Client: My target is a DUF4440 domain-containing protein from Geodermatophilaceae: MARSDIDALNQTFEQGLEKGDADMVASVYAPDARLFPPGSDVVEGSAIRDFWQGAIDSGMGGGLETESLEEHGDIAVEQGRYVLRAAGDVVERGKYVVVHRQQPDGTWRFGLDIWNSSDPSASPA

The starting nanobody is: QLQLVESGGGLVQAGGSMRLSCAASRNTIHYVVGWHRQAPGKQRELVAKIVRDVIQYADSVKGRFTISRDNTKNTVYLQMNSLKVEDTAVYYCAATNILTWIEYWGQGTQVTVSS

Predicted structure:
Amino acid sequence: MARSDIDALNQTFEQGLEKGDADMVASVYAPDARLFPPGSDVVEGSAIRDFWQGAIDSGMGGGLETESLEEHGDIAVEQGRYVLRAAGDVVERGKYVVVHRQQPDGTWRFGLDIWNSSDPSASPA
Amino acid sequence: QLQLVESGGGLVQAGGSMRLSCAASRNTIHYVVGWHRQAPGKQRELVAKIVRDVIQYADSVKGRFTISRDNTKNTVYLQMNSLKVEDTAVYYCAATNILTWIEYWGQGTQVTVSS
Repeated sequence: MARSDIDALNQTFEQGLEKGDADMVASVYAPDARLFPPGSDVVEGSAIRDFWQGAIDSGMGGGLETESLEEHGDIAVEQGRYVLRAAGDVVERGKYVVVHRQQPDGTWRFGLDIWNSSDPSASPA
Repeated sequence: QLQLVESGGGLVQAGGSMRLSCAASRNTIHYVVGWHRQAPGKQRELVAKIVRDVIQYADSVKGRFTISRDNTKNTVYLQMNSLKVEDTAVYYCAATNILTWIEYWGQGTQVTVSS
């Protein structure tokens, strides 16, 4: 049952941001994971931790809400919405797709992670 | 690249006021823009920051300093009132893109508060 495992991963991600713990945030990603952020090239490897450290250093928290999940064997495709918070207030809203990959030990990790803003005024430079 | 240019620094007597300006080369609505300061021999510290309508201040300046943004001029201001000798520092403007977390810094402007 991937849904409960994926909910736990999303919770770990959120708690990592809230606690300012970039290692906790990075732990949800598979070793070969890739991020596809708006306005930058693909982020992979140790750069994933550094990417989320940037959010933490800026004082950002976040929230994730799963809207759909489609399982196919050792892959699960999650579509959801996110918010970015500064001092508890929402400053950015968007949507994401995460391809989750089941690892050899049976655990699930984020594999491919793409997102962008739903704010009509938000355009990456 | 985003370019930031500070202005408005100088010499002021304790108890006085001063306004710093941070002019950006483009709009900063998708940036966390902050003022930092560094006194001689000290670490650089955050003074105030703004993202969208959310503002935060360091405890040492709360109630005395006000940060504001004029998006029509691509400028962020720091109004400094009731200045103290310990406010003497180089003040830097910094902006961090909230989509990429890339950070940009100005060259700084000196503020000297004399007793």

How does it sit?

Consultant: Numbering each chain sequentially, rather than by an antibody scheme, Trp101 of the binder's CDR3 lies against target Phe51, Gly54, Ala55, Ser58, Met60 and Leu84. Its neighbours meet the target's Pro38–Gly39 loop, CDR2 covers the strands around target Val91, and CDR1 reaches the target's tail. Structures and outcomes alike are computed rather than measured, with each effect coming from a comparison of modelled interfaces.

Client: What does T96V in CDR3 do?

Consultant: It is predicted to be deleterious. Binder Thr96 only grazes target Ser58, and with a methyl replacing its hydroxyl, the nanobody has no reliable placement. So faint a contact doesn't explain the loss.

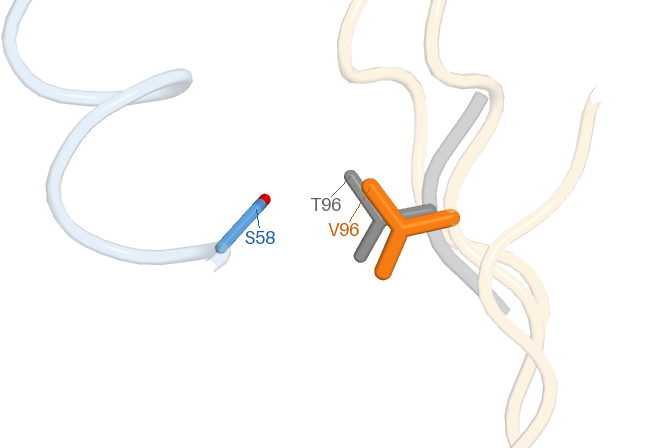
T96V is shown near target Ser58, with the old side chain gray, the new one orange and target residues blue. These views use one predicted model apiece and draw its polar contacts as dashes; the discussion ignores those that don't recur across predictions.

Client: And T28I+Q56E, in CDR1 and CDR2?

Consultant: The prediction is deleterious, with an uncertain pose. Binder Thr28 has no lasting contact, while Gln56 rests on target Ala87. A charge may suit that nonpolar neighbour poorly, but either replacement could be responsible.

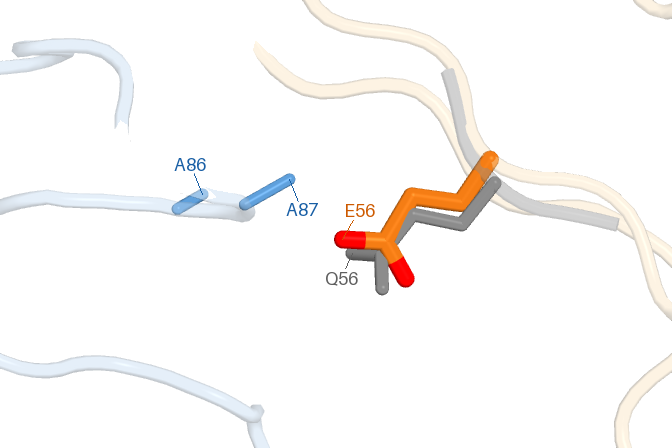
Q56E is shown with target Ala86 and Ala87.

Client: What about Q56V+I98F?

Consultant: This variant is also predicted to be deleterious. It shortens the side chain meeting target Ala87 and enlarges CDR3's Ile98, which brushes target Met60, Leu84 and Glu92. The new contacts are unresolved, leaving the cause open.

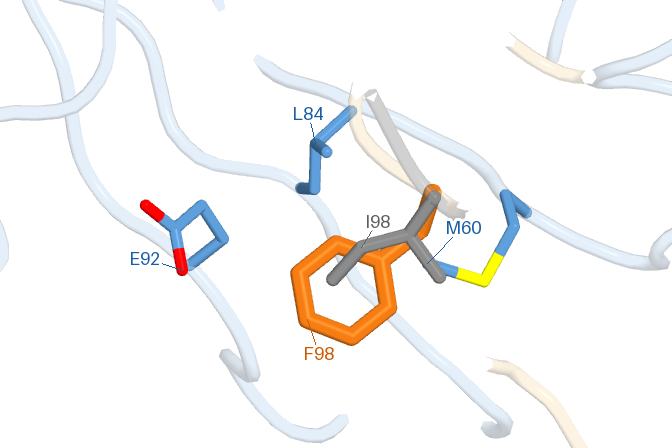
I98F appears beside target Met60, Leu84 and Glu92.

Client: How does L99E in CDR3 fare?

Consultant: It is predicted to be strongly deleterious. Binder Leu99 makes a nonpolar contact with target Pro38, and with glutamate as the only replacement, no dependable pose emerges.

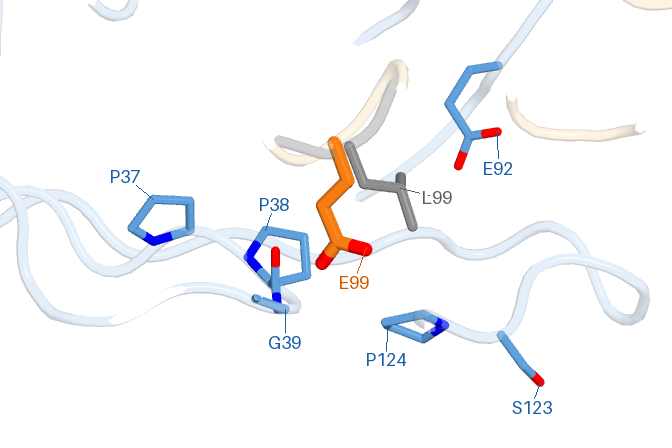
L99E is overlaid on the earlier pose near target Pro38, Gly39 and Glu92.

Client: And H30S+T100M, in CDR1 and CDR3?

Consultant: Strongly deleterious, by prediction. Binder His30 hydrogen-bonds to the backbone of target Ser121 and Ser123 and touches Ala122, while binder Thr100 meets target Gly39. Serine may be too short or methionine too bulky, but the complex is too uncertain to tell.

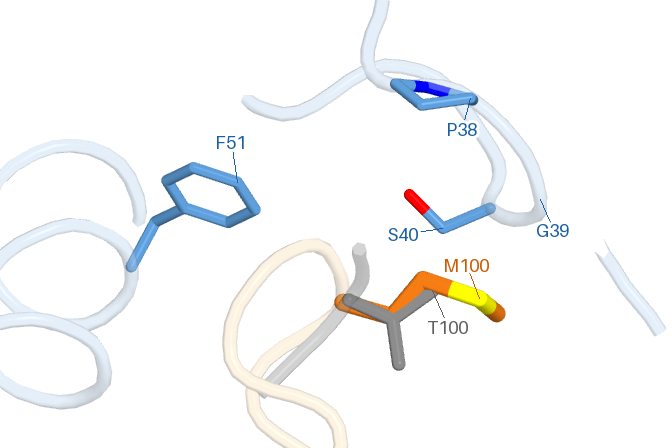
T100M is laid onto the earlier pose beside target Pro38, Gly39 and Ser40.

Client: What happens with W101M?

Consultant: A large deleterious effect is predicted, with no trustworthy pose. Binder Trp101 spans the target's helical surface from Phe51 to Ser58, plus Met60 and Leu84. Methionine is hydrophobic but probably cannot cover that patch as a broad, flat ring does.

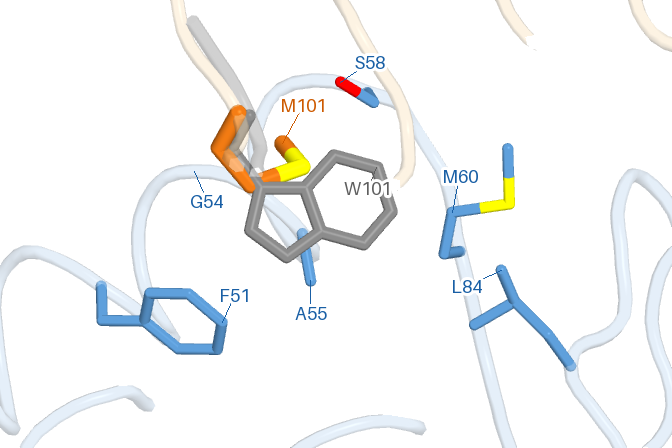
W101M is superimposed on the earlier pose among target Phe51, Met60 and Leu84.

Client: And V54Y+W101N?

Consultant: The pair is predicted to be severely deleterious, and its placement is unclear. CDR2's Val54, nestled against target Ala86, Asp89 and Val91, becomes much larger, while binder Trp101 becomes small and polar. Losing the ring plausibly matters, though the effects aren't separated.

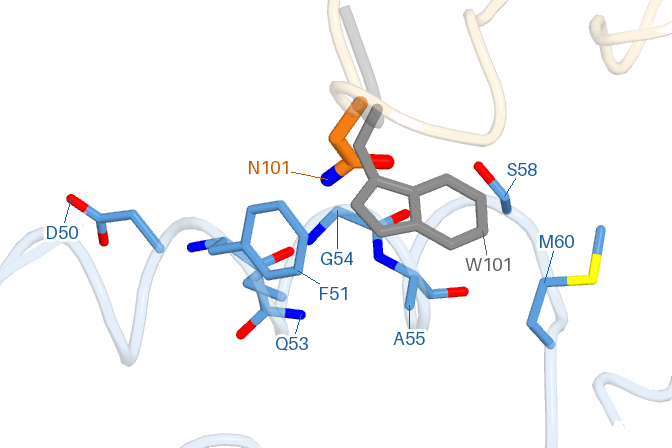
W101N is overlaid on the earlier pose near target Phe51, Gly54 and Met60.

Client: What about W101Y?

Consultant: It too is predicted to be strongly deleterious. Tyrosine is aromatic, yet yields no convincing pose on the patch around target Phe51. I infer that tryptophan's size and shape matter beyond aromaticity.

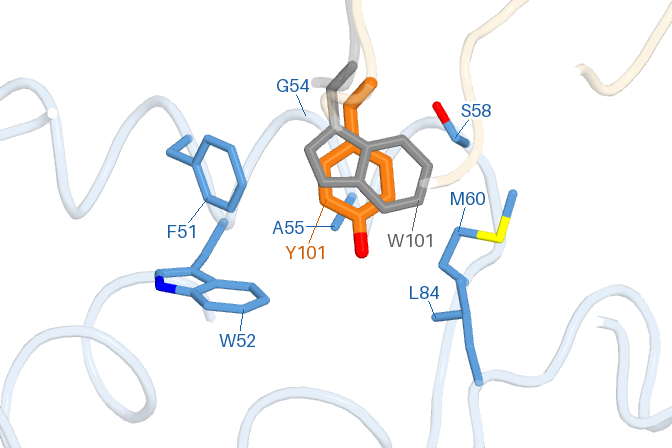
W101Y is drawn with target Phe51, Ala55, Met60 and Leu84.

Client: What does R52W+V54R do in CDR2?

Consultant: The predicted effect is highly deleterious. Binder Arg52 forms salt bridges with target Glu92 and Asp119 and hydrogen-bonds to the backbone of target Val91. Tryptophan cannot keep those bridges, and binder Val54 trades compact packing for a long, charged chain. Either might account for the unsettled pose.

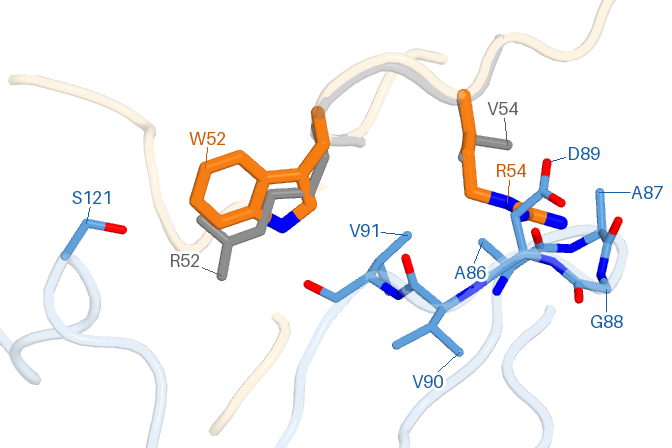
R52W+V54R is laid onto the earlier pose by target Ala86, Asp89 and Val91.

Client: And T96S+T100Y in CDR3?

Consultant: It is predicted to be strongly deleterious. The binder's threonines lie by target Ser58 and Gly39 respectively, and their successors cannot be placed reliably. Tyrosine might crowd the target loop, but its share is unknown.

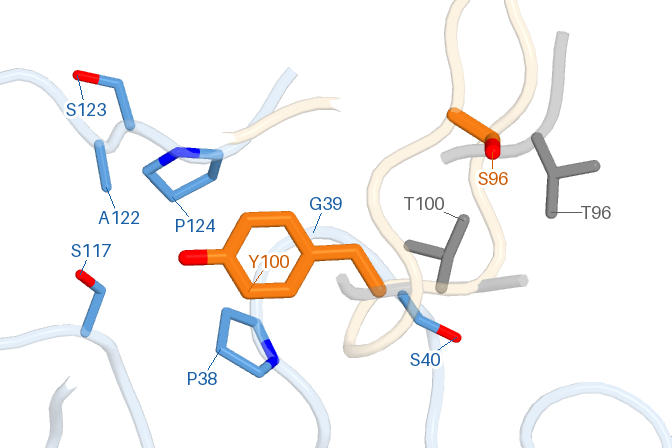
T96S+T100Y appears with target Pro38, Gly39 and Ser40.

Client: How about V32A+T100P?

Consultant: Again the prediction is severely deleterious, without a clear pose. CDR1's Val32 lightly touches target Ser58 and Met60. Alanine shrinks it, while proline restricts the binder's backbone opposite target Gly39, so either could disturb a loop.

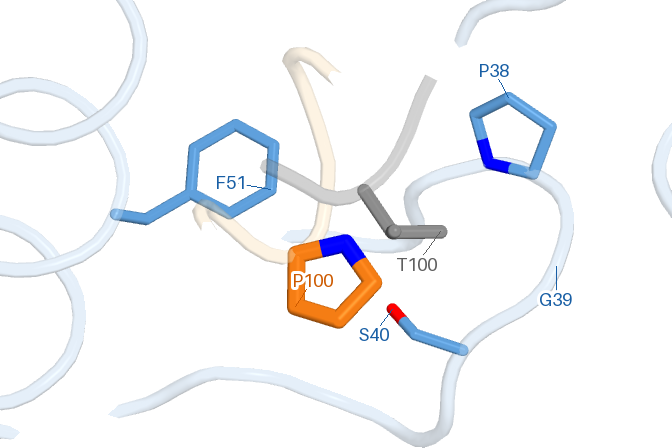
T100P is superimposed on the earlier pose near target Pro38, Gly39 and Ser40.

Client: And K49V+L99V?

Consultant: This variant is predicted to be strongly deleterious, so the starting sequence remains the working design. CDR2's Lys49 hydrogen-bonds to the backbone of target Ser58, which valine's side chain cannot do, and binder Val99 has less reach toward target Pro38. With the pose in doubt, neither can be singled out.

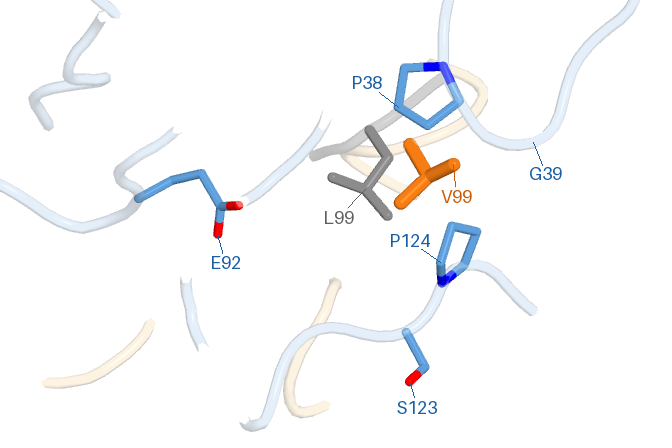
L99V is overlaid on the earlier pose beside target Pro38, Gly39 and Glu92.

Client: What about L99E+T100N?

Consultant: It is predicted to be strongly beneficial and becomes the working design. Where binder Thr100 simply rests on target Gly39, Asn100 hydrogen-bonds to the backbone of target Pro38 and Gly39 and touches Ser40. Binder Glu99 keeps the Pro38 contact despite lying near the like-charged target Glu92, and binder Ile98 gains packing against target Leu84.

Since L99E alone is deleterious, T100N makes the difference in this background, probably because its amide suits the exposed loop backbone. Whether Glu99 helps or is merely tolerated is unknown.

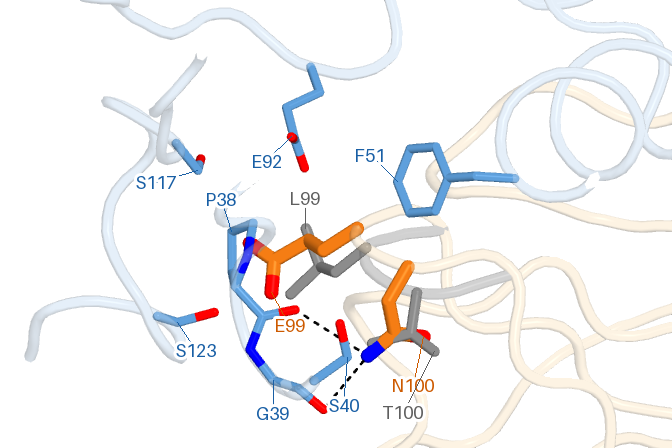
L99E+T100N is shown with target Pro38, Gly39, Ser40 and Glu92.

Client: On that design, what does H30R in CDR1 do?

Consultant: It is predicted to be beneficial and is carried forward. In the working design, binder His30 only skims target Glu92. Arg30 forms salt bridges with target Glu92 and Asp119, hydrogen-bonds to Ser117 and leans on Ala122. A long cation suits this acidic patch, apparently outweighing the lost packing of binder Val54 on target Val91 and binder Ile98 on target Leu84.

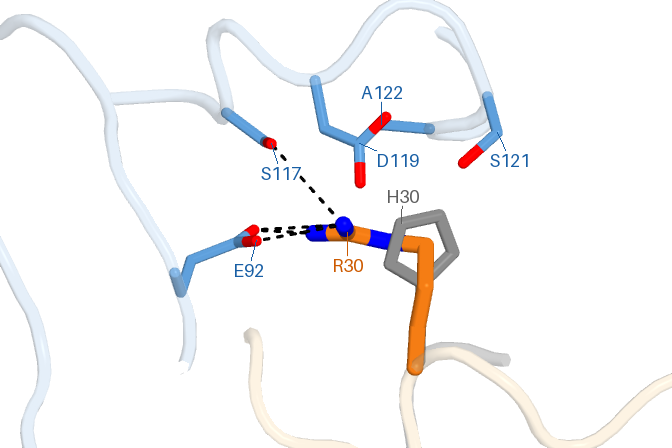
H30R is drawn among target Glu92, Ser117, Asp119 and Ala122.

Client: And R52F in CDR2?

Consultant: The prediction is deleterious, so arginine stays. Binder Phe52 still lies against target Val91 but lacks arginine's backbone hydrogen bond and both salt bridges. Binder Val51 also loses its contact with Val91. Packing alone seems insufficient here.

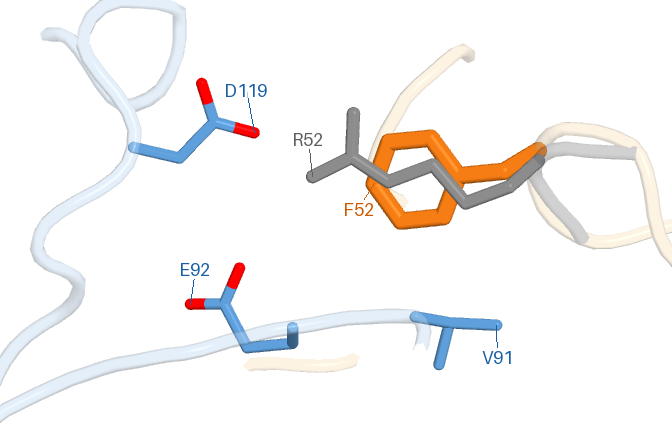
R52F appears beside target Val91, Glu92 and Asp119.

Client: How does N100R in CDR3 fare?

Consultant: It is predicted to be strongly deleterious and is dropped. Binder Arg100 touches target Gly39 and Ser40 and keeps the Gly39 hydrogen bond, but loses the one to Pro38. Binder Arg30 also loses its bond to target Ser117. Regained CDR2 packing on target Val91 and Ala87 doesn't compensate, suggesting that the short amide's fit matters more.

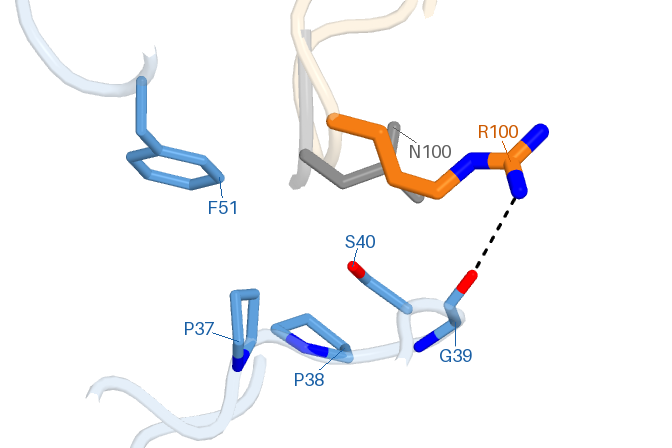
N100R is shown near target Pro38, Gly39 and Ser40.

Client: And V54A+I98T?

Consultant: A large deleterious effect is predicted, leaving the working design unchanged. Binder Ala54 keeps valine's contact with target Ala86 but loses Asp89, and binder Thr98 hardly reaches target Glu92, against which isoleucine rests. Elsewhere, binder Val51 leaves target Met60, binder Arg52 loses its bridge to target Glu92, and binder Asn100 its bond to target Pro38. The smaller side chains may loosen the whole interface, though their separate roles are unknown.

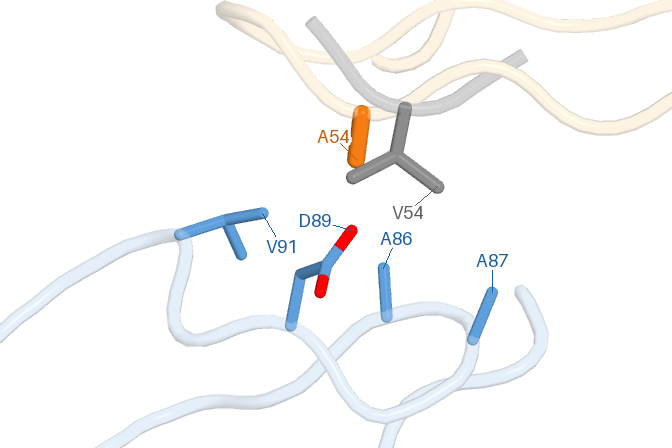
V54A is drawn with target Ala86, Asp89 and Val91.

Client: Which design is best overall?

Consultant: The one carrying H30R+L99E+T100N, a combination predicted to be strongly beneficial relative to the start, with a confidently modelled interface: QLQLVESGGGLVQAGGSMRLSCAASRNTIRYVVGWHRQAPGKQRELVAKIVRDVIQYADSVKGRFTISRDNTKNTVYLQMNSLKVEDTAVYYCAATNIENWIEYWGQGTQVTVSS

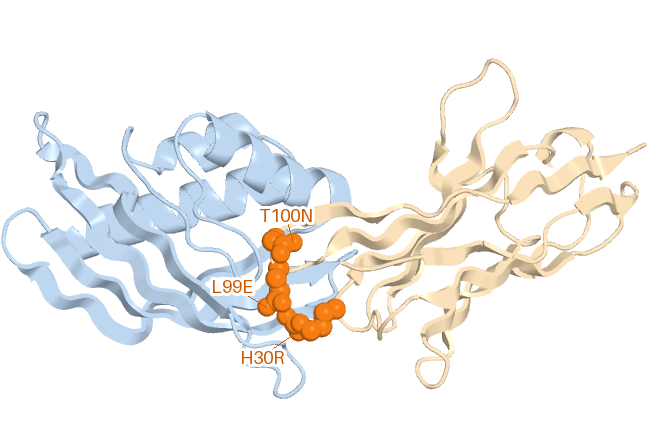
The whole complex shows the target in pale blue and the binder in pale orange, with the H30R+L99E+T100N side chains as orange spheres.

Client: So what does this target want from a binder?

Consultant: The predictions favor three main features. The first is tryptophan at binder position 101, covering the largely nonpolar patch around target Phe51, Met60 and Leu84. The second is asparagine at 100, modelled only alongside Glu99, bonding to the backbone of target Pro38 and Gly39. The third is arginine at both 30 and 52, pairing with target Glu92 and Asp119. Around these, the favored binder keeps Lys49's hydrogen bond and aliphatic packing from Val51, Val54 and Ile98, although no variant isolates their contributions.

The predictions argue against smaller residues at binder position 101, an aromatic ring in place of the charge at 52, arginine at 100 and valine at 96. Methionine, tyrosine or proline at 100 and resized side chains at 54 or 98 also look unfavorable, but that evidence comes only from paired replacements. As L99E shows, a replacement that is deleterious alone can still belong to a favored combination.